# Binding a helical surface on a reductive aminase-like domain

A surface that mixes small apolar residues with scattered charges poses a double problem: a binder must cover the apolar stretches closely while giving the charged groups suitable company, whether a partner or water. The target here was the NADPH-dependent reductive aminase-like C-terminal domain-containing protein from Actinomycetes, possibly just one domain of it, and the binder was a 94-residue miniprotein. All structures and changes in binding were computed, and none was measured in the laboratory.

Target sequence: MYGILDGFLQGTALLTAAGVDAAAFTPVASGGLATVASWLPGYARQIDEGAYAAADSTMDTHLAAIDHLVHESESLGVSTEFPRFVKALADRAIADGHGGNGYPALIEQFRKPAGDRP

Starting binder: SENEEAEKLFKAFLKDVIKLLEIIVKKSDPKSAKPIEEVAKELKKSLSMSSPEWKELFKELRELYEKFEFDGGGLLIVVRLLLRSLDIFFDKFQ

In silico complex, binder last:
Amino acid sequence: MYGILDGFLQGTALLTAAGVDAAAFTPVASGGLATVASWLPGYARQIDEGAYAAADSTMDTHLAAIDHLVHESESLGVSTEFPRFVKALADRAIADGHGGNGYPALIEQFRKPAGDRP
Amino acid sequence: SENEEAEKLFKAFLKDVIKLLEIIVKKSDPKSAKPIEEVAKELKKSLSMSSPEWKELFKELRELYEKFEFDGGGLLIVVRLLLRSLDIFFDKFQ
Repeated sequence: MYGILDGFLQGTALLTAAGVDAAAFTPVASGGLATVASWLPGYARQIDEGAYAAADSTMDTHLAAIDHLVHESESLGVSTEFPRFVKALADRAIADGHGGNGYPALIEQFRKPAGDRP
Repeated sequence: SENEEAEKLFKAFLKDVIKLLEIIVKKSDPKSAKPIEEVAKELKKSLSMSSPEWKELFKELRELYEKFEFDGGGLLIVVRLLLRSLDIFFDKFQ
């Protein structure tokens, strides 16, 4: 619940900082959430199988997008704390060899406490 | 099929993105409005296409929005970020 709401709030903070009302953004935000929700059954199957081969965007591609989100949040004077947290997870996944794997491979970072890295 | 449902859902999402871009154009000064109008016109073409045709369209869109020039306004920044997000969503249809 809170991860989804905070993602919406981050996106809304970016739009309102640029002068676009939250109400004008909401249909796009809702449509994006519905689209992403449709991906979850496939992610669940890959997680249960332990096989993270990328069917689409790789972790490297996602990191590039996350880096843009960090940069553009800073540019607009919006907090970067949330996208930097997401970036840190992606960076660790890539350091563990998941750069060519899909986004579901990120679950290994949730399973592994940050302090356990060699 | 699930692929047809996903494509229908994505087209509905694209329609909402286009509506948002049109709202942003109306709020924009002429310098910002012109490049946003251009990408909105190109993105509208996606609604009359099928997913095999989207690859070339999104390549052209990327060339347009990656060339956005910023002069202190945030509207082009958020439009580019939104369109970059669409590129990620498109990868689901490859």

Binder helix 1 lay across target Val20, Ala24, Phe25, Val28, Gly31 and Gly32. Binder helix 4 ran from target Leu15 and Ala18, past His68 and Glu72, to Trp39 and Asp56. Each trial altered the current lead, initially the starting binder, and was judged against it.

## The flanks of helix 1 and the end of helix 4

Trial 1. With Leu9Ile + Arg84Leu + Lys92Glu installed, the design was predicted to be an inferior binder. Ile9 sat closer against target Ala34 and Thr35, but helix 4 gave up polar contacts. Leu84 could not keep arginine's hydrogen bond to target His68 or its salt bridge to Glu72, and binder Arg80 also lost that glutamate. Glu92 put a negative charge beside target Asp56, formerly the lysine's partner, which plausibly contributed.

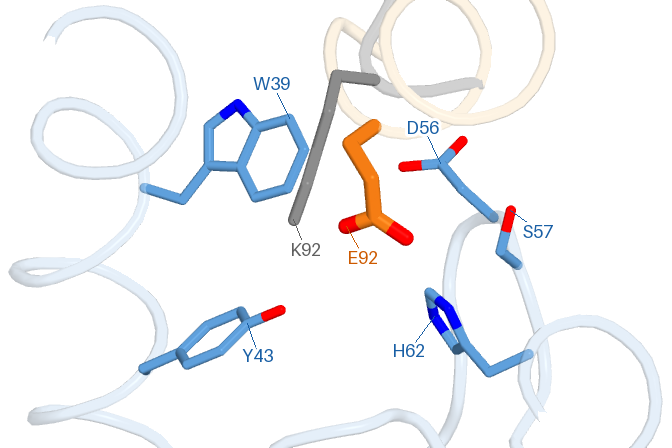
Lys92Glu near target Trp39, Asp56 and Ser57, with the old side chain gray, the new one orange and target residues blue. In every panel, a dashed line is a polar contact in that particular model; the text goes by what most predictions agree on, which may be fewer bonds.

Trial 2. The Leu9Met + Leu20Tyr variant was computed to bind more loosely than the current lead. Met9 rested on target Ser38, while Tyr20 kept the leucine's contacts with target Ala24, Phe25 and Val28 and extended to Leu15 and Val20. Binder Val78 also reached target Leu14. These added contacts did not explain the loss.

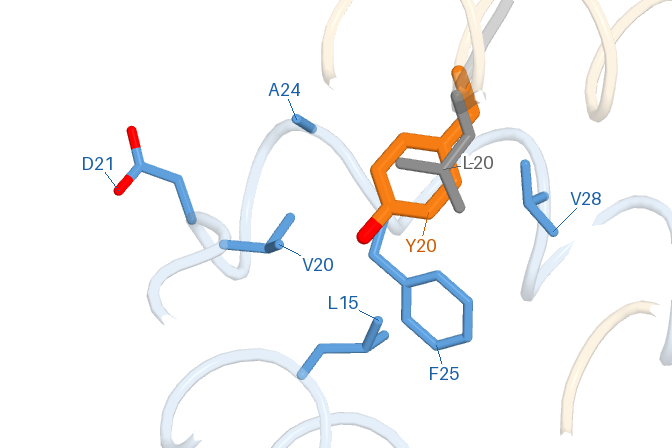
Leu20Tyr among target Leu15, Val20, Ala24, Phe25 and Val28.

Trial 3. With Arg84Asn + Phe89His + Lys92Glu in place, the modelled binder fell far behind the current lead. The short Asn84 hardly reached target His68 and lost Glu72. His89, more polar than phenylalanine, kept target Gly32 and Trp39 but left Thr35 and Val36. Glu92 traded the salt bridge with target Asp56 for contact with His62 and a hydrogen bond to the Ser57 backbone, apparently too little compensation.

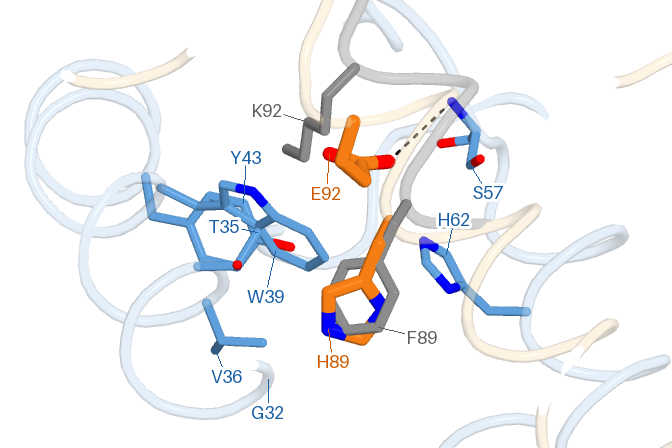
Lys92Glu and Phe89His around target Gly32, Trp39, Ser57 and His62.

Trial 4. Leu9Met + Phe89Met gave a binder predicted to be roughly equivalent, and the current lead was retained. Met9 only grazed the target, as leucine had. Met89 held target Trp39 but gave up Gly32, Thr35 and Val36, suggesting that the broad footprint of the phenyl ring was dispensable.

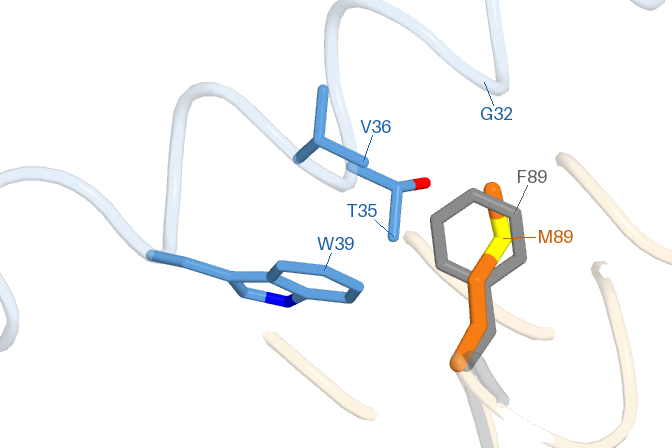
Phe89Met beside target Gly32, Thr35, Val36 and Trp39.

Trial 5. For Ile77Asn + Phe89Ser + Lys92Ser, the prediction was looser binding. Asn77 gained a hydrogen bond to target Glu72, but binder Arg80 and Arg84 both lost their salt bridges to it. The two serines touched only target Trp39, and the ion pair with Asp56 disappeared. A neutral hydrogen bond was probably a poor exchange for the lost charge pairing and apolar bulk.

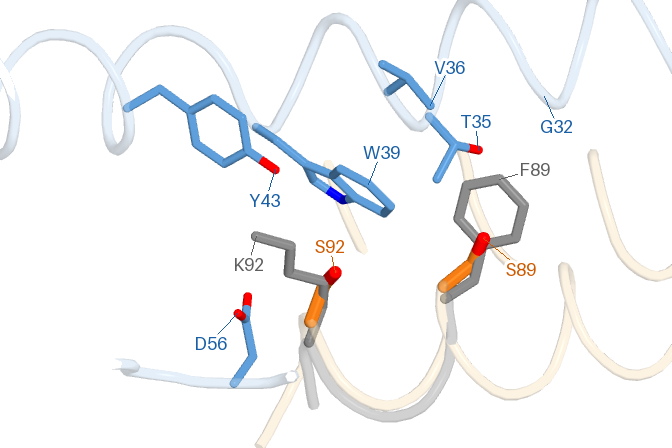
Lys92Ser and Phe89Ser near target Trp39 and Asp56.

## The face around target Val28

Trial 6. Carrying Leu9Phe + Val17Met + Leu20Glu, the binder underperformed the current lead in the prediction. Phe9 lay on target Ala34 and Ser38, its backbone hydrogen-bonded to Thr35, and binder Glu2 paired with target Arg45. Met17 kept the valine's contact with target Val28. Glu20, however, withdrew from target Ala24 and Phe25. A carboxylate is costly to strip of water, so its placement on this apolar patch was a likely liability.

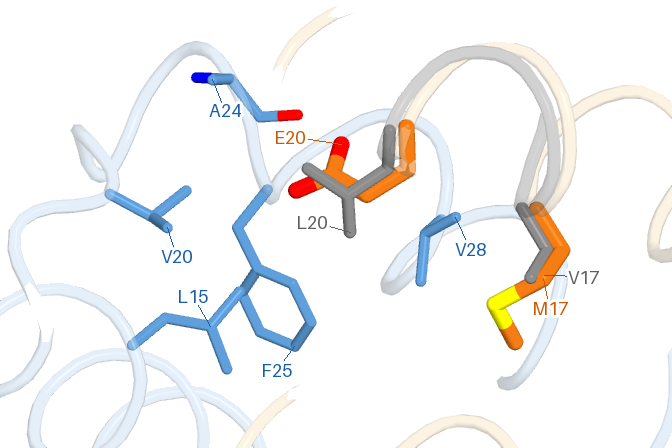
Leu20Glu and Val17Met facing target Ala24, Phe25 and Val28.

Trial 7. With Phe13Leu + Asp16Glu installed, the design was predicted to be a superior binder, and it became the current lead. Leu13 covered target Val28, Gly31 and Gly32, as phenylalanine had, and Glu16 stayed on target Pro27 and Val28. Binder Leu20 even lost target Phe25. Leucine may have fitted the shallow glycine surface better, and glutamate favors a helix more than aspartate does, but the contacts revealed no clear cause.

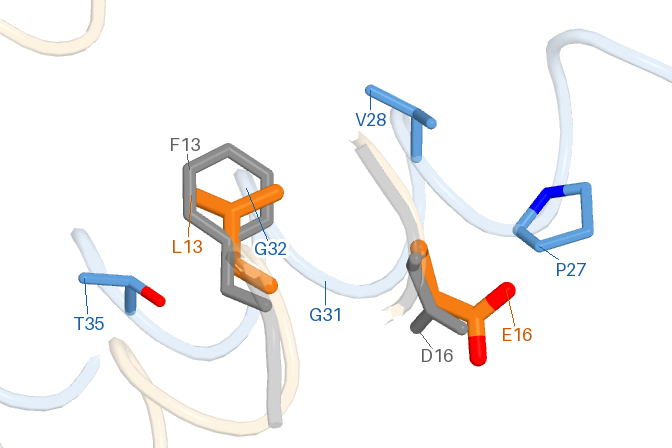
Phe13Leu and Asp16Glu against target Pro27, Val28, Gly31 and Gly32.

Trial 8. The Leu20Trp + Gly74Trp variant was computed to bind far more loosely, and could not be placed reliably on the target. Leu20 had rested on target Ala24 and Val28, while Gly74, in helix 4, had skimmed target Ala18 and Leu76. Either indole ring might have been too bulky to let the helices settle.

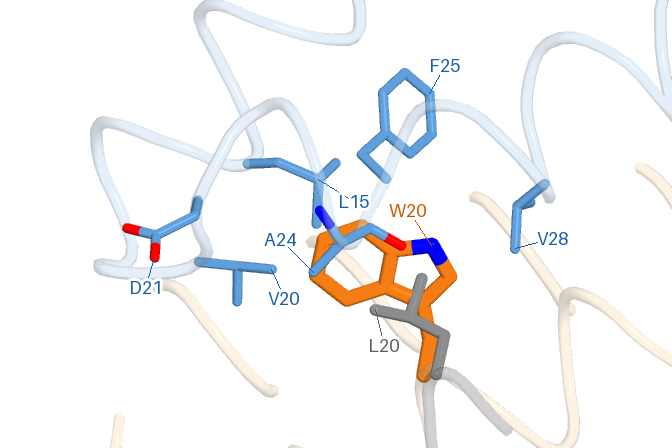
Leu20Trp, laid onto the earlier design's pose, near target Ala24, Phe25 and Val28.

## Polar contacts and the interface margins

Trial 9. With Glu2Gln + Arg84Lys in place, the modelled binder trailed the current lead by a wide margin. In that lead, Glu2 formed a salt bridge with target Arg45, whereas neutral Gln2 found no stable partner. Lys84 still leaned on target His68 but lacked arginine's hydrogen bond. Two chemically modest changes thus each removed a polar contact, though their shares of the loss could not be separated.

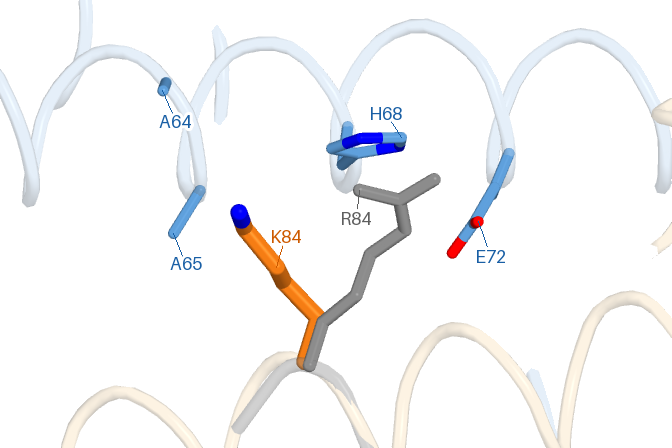
Arg84Lys near target Ala65, His68 and Glu72.

Trial 10. Leu13Gln + Glu16Ser + Leu82Gln gave a binder predicted to be greatly inferior, with no dependable binding arrangement. Leu13 and Glu16 had covered the target from Pro27 to Gly32, and Leu82 had brushed Val28 from helix 4. Polar amides and a shorter serine presumably left too little hydrocarbon against this surface.

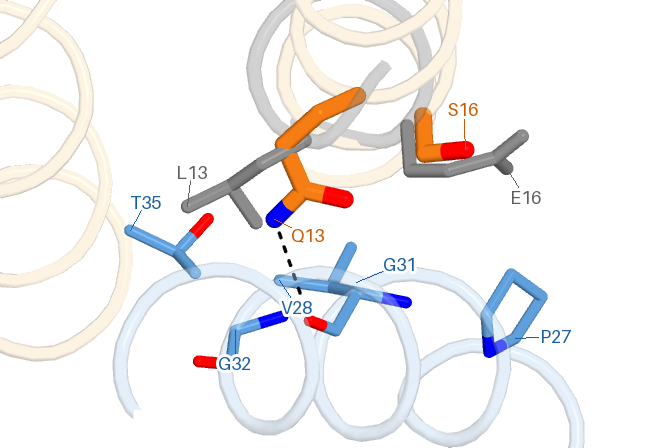
Leu13Gln and Glu16Ser with target Pro27, Val28, Gly31 and Gly32.

Trial 11. For Ala6Gln + Gly74Lys + Phe89Met, the prediction was tighter binding, and this design became the current lead. Gln6 hydrogen-bonded to the backbone of target Ser38, which alanine had scarcely approached. Lys74 lay against target Ala18 and Leu76, offering a flexible hydrocarbon stem where glycine had none. Met89 again kept only target Trp39. Binder Leu20 regained target Phe25, and binder Val78 reached target Leu76. Since Phe89Met had been part of an even result in trial 4, the new contacts at positions 6 and 74 were the likelier source of the gain.

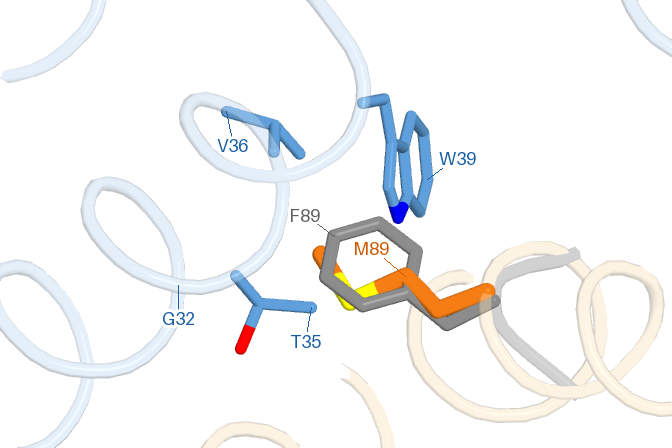
Phe89Met with target Gly32, Thr35, Val36 and Trp39.

Trial 12. Bearing Arg84Leu + Asp91His, the binder roughly matched the current lead in the prediction, and was not carried forward. Leu84 exchanged the polar bonds to target His68 and Glu72 for apolar contact with Ala65 and His68. His91 lost the hydrogen bond to target Ser57, and binder Val78 and Leu81 slipped off target Leu76 and Leu69, respectively. Arginine was therefore not indispensable here, perhaps because leucine's packing compensated. This also cautioned against blaming Arg84Leu for trial 1.

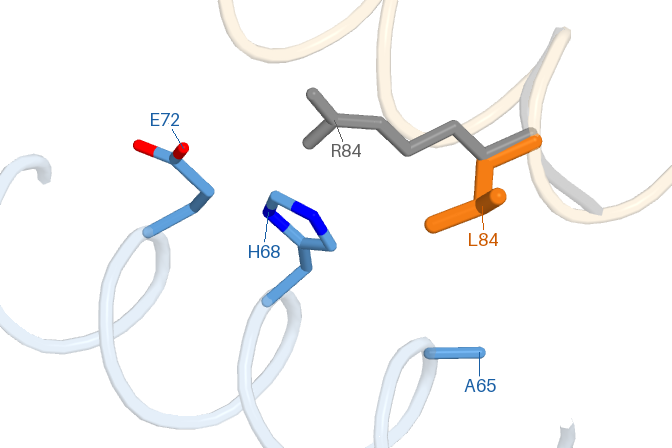
Arg84Leu beside target Ala65, His68 and Glu72.

## The apolar patches beneath both helices

Trial 13. With Lys27Phe + Val78Thr installed, the design was predicted to be a much inferior binder. Lys27 had hydrogen-bonded to the backbone of target Gly19, while Phe27 made no lasting contact. Thr78 touched the same target Leu15, Ala18 and Leu76 as valine, and binder Leu20 lost target Phe25. Threonine resembles valine in shape, but a hydroxyl among these apolar neighbors may have carried a desolvation cost.

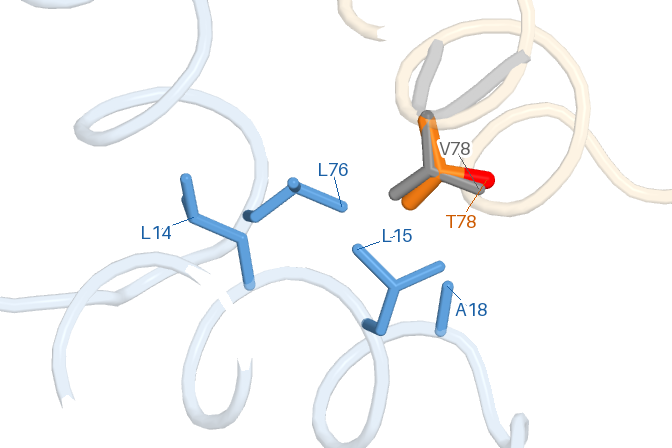
Val78Thr among target Leu14, Leu15, Ala18 and Leu76.

Trial 14. The Leu9Phe + Glu16Met + Ile77Pro variant was computed to bind far more loosely, and its position on the target was uncertain. The replaced residues had touched target Ala34, Pro27 and Val28, and Glu72 and Leu76, respectively. Proline was the chief suspect, because it lacks the backbone NH that a helix uses for hydrogen bonding and could have distorted helix 4.

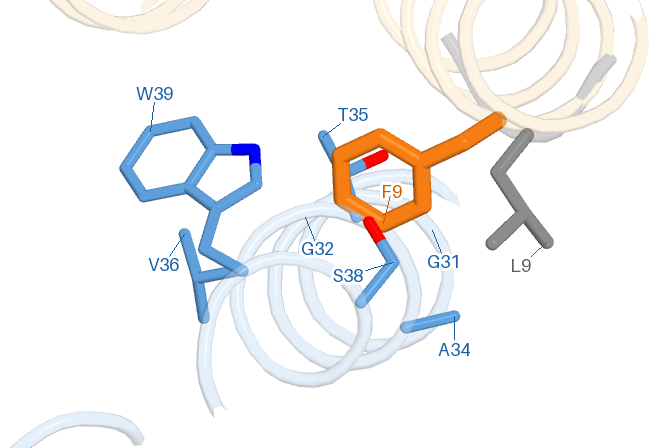
Leu9Phe, laid onto the earlier design's pose, near target Ala34, Thr35 and Ser38.

Trial 15. With Leu9Met + Leu13Met in place, the modelled binder fell short of the current lead. Met9 loosened the contact with target Ala34, and Met13 kept target Gly31 and Gly32 but lost Val28. Leu9Met had been tolerated alongside Phe89Met in trial 4, so position 13 seemed the likelier cause, with unbranched methionine covering the valine less well.

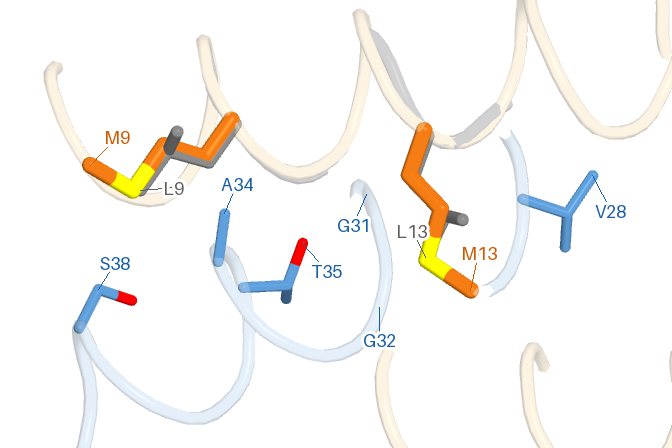
Leu13Met and Leu9Met along target Val28, Gly31, Gly32 and Ala34.

Trial 16. Phe10Gln + Ile77Asn + Leu81Asn gave a binder predicted to be inferior. Position 10 remained at the fringe of target Thr35. Both asparagines touched target Glu72, but Asn77 lost Leu76 and Asn81 lost Leu69. Binder Met89 gained target Gly32 and Thr35, while the salt bridges of binder Glu2 and Arg84 vanished, as did the contact of binder Ile88 with target Ala65. The leucines flanking the target's glutamate seemed to need apolar partners.

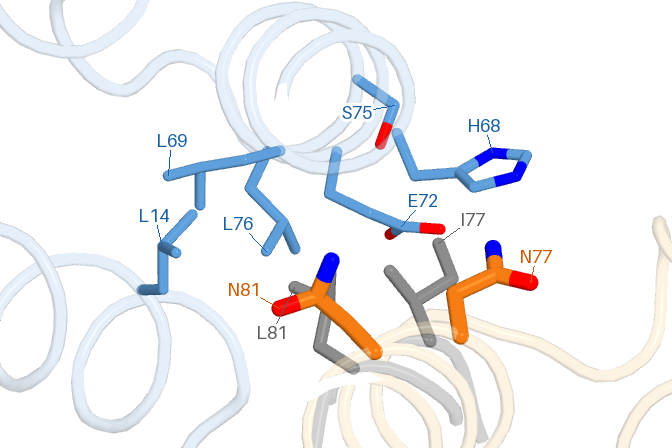
Leu81Asn and Ile77Asn facing target Leu69, Glu72 and Leu76.

Trial 17. For Leu81Glu + Lys92Ile, the prediction was looser binding. Glu81 abandoned target Leu69 and brought its charge close to Glu72. Ile92 touched target Trp39, Asp56 and His62 but could form no salt bridge, and binder Arg84 lost its hydrogen bond to target His68. Wider packing by binder Met89 apparently did not offset the poorer electrostatics.

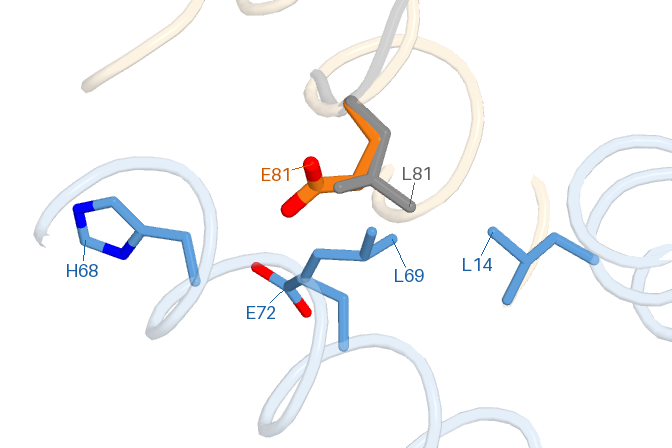
Leu81Glu near target His68, Leu69 and Glu72.

Trial 18. Carrying Leu20Met + Leu75Met + Leu82Arg, the binder badly underperformed the current lead in the prediction, and no trustworthy complex emerged. Leu20 had covered target Ala24, Phe25 and Val28, Leu75 had met target Ala18, and Leu82 had lain just at the edge of target Phe25 and Val28. The methionines preserved apolar character, so a charge at position 82 was the more suspicious change, echoing the polar glutamine in trial 10.

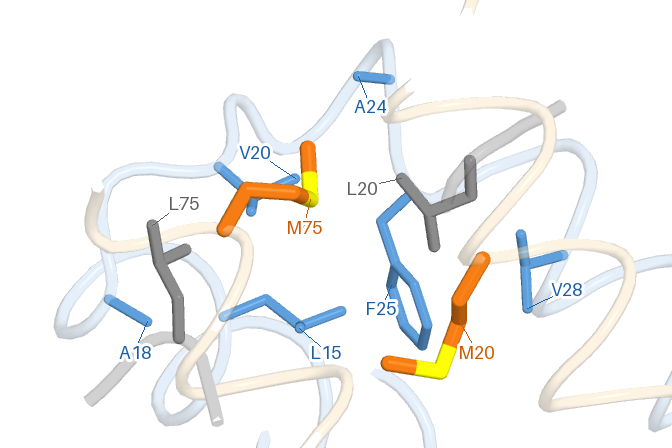
Leu20Met and Leu75Met near target Ala18, Ala24, Phe25 and Val28.

## The complete interface

The best design was that of trial 11, combining Phe13Leu + Asp16Glu with Ala6Gln + Gly74Lys + Phe89Met. It was predicted to bind far better than the starting binder, through a confidently modelled interface.

Final binder: SENEEQEKLFKALLKEVIKLLEIIVKKSDPKSAKPIEEVAKELKKSLSMSSPEWKELFKELRELYEKFEFDGGKLLIVVRLLLRSLDIMFDKFQ

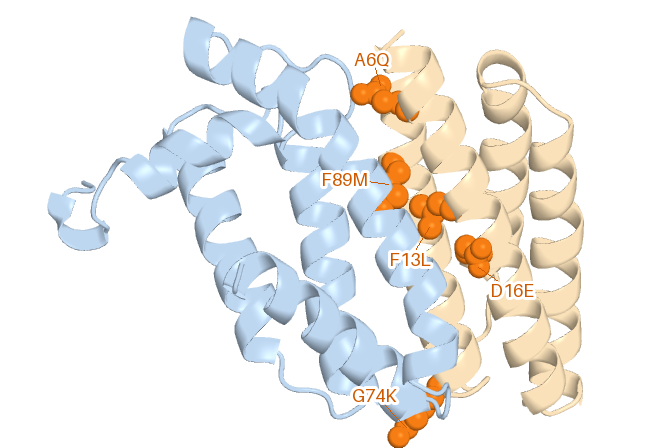
The final complex, with the target pale blue, the binder pale orange and side chains that differ from the start as orange spheres.

Because changes came in groups, the preferences at single positions remained inferences. On helix 1, the predictions favored medium-sized aliphatic residues, binder Leu13, Val17 and Leu20, around target Val28, with Glu16 alongside. On helix 4, they favored apolar Leu75, Ile77, Val78 and Leu81 against target Leu15, Ala18, Leu69 and Leu76, and leucine at the neighboring position 82. Methionine sufficed at binder position 89 against target Trp39.

At the margins, they favored long side chains able to reach a partner: binder Glu2 for target Arg45, Gln6 and Lys27 for the target backbone, Lys74 for packing, Arg80 for target Glu72, and Lys92 for target Asp56. Binder position 84 accepted arginine or, in one setting, leucine.

The predictions disfavored designs with aromatic or charged residues at binder position 20, polar groups on the apolar face of either helix, acids beside target Asp56 or Glu72, or proline within helix 4. Additional contacts alone were no assurance of better predicted binding.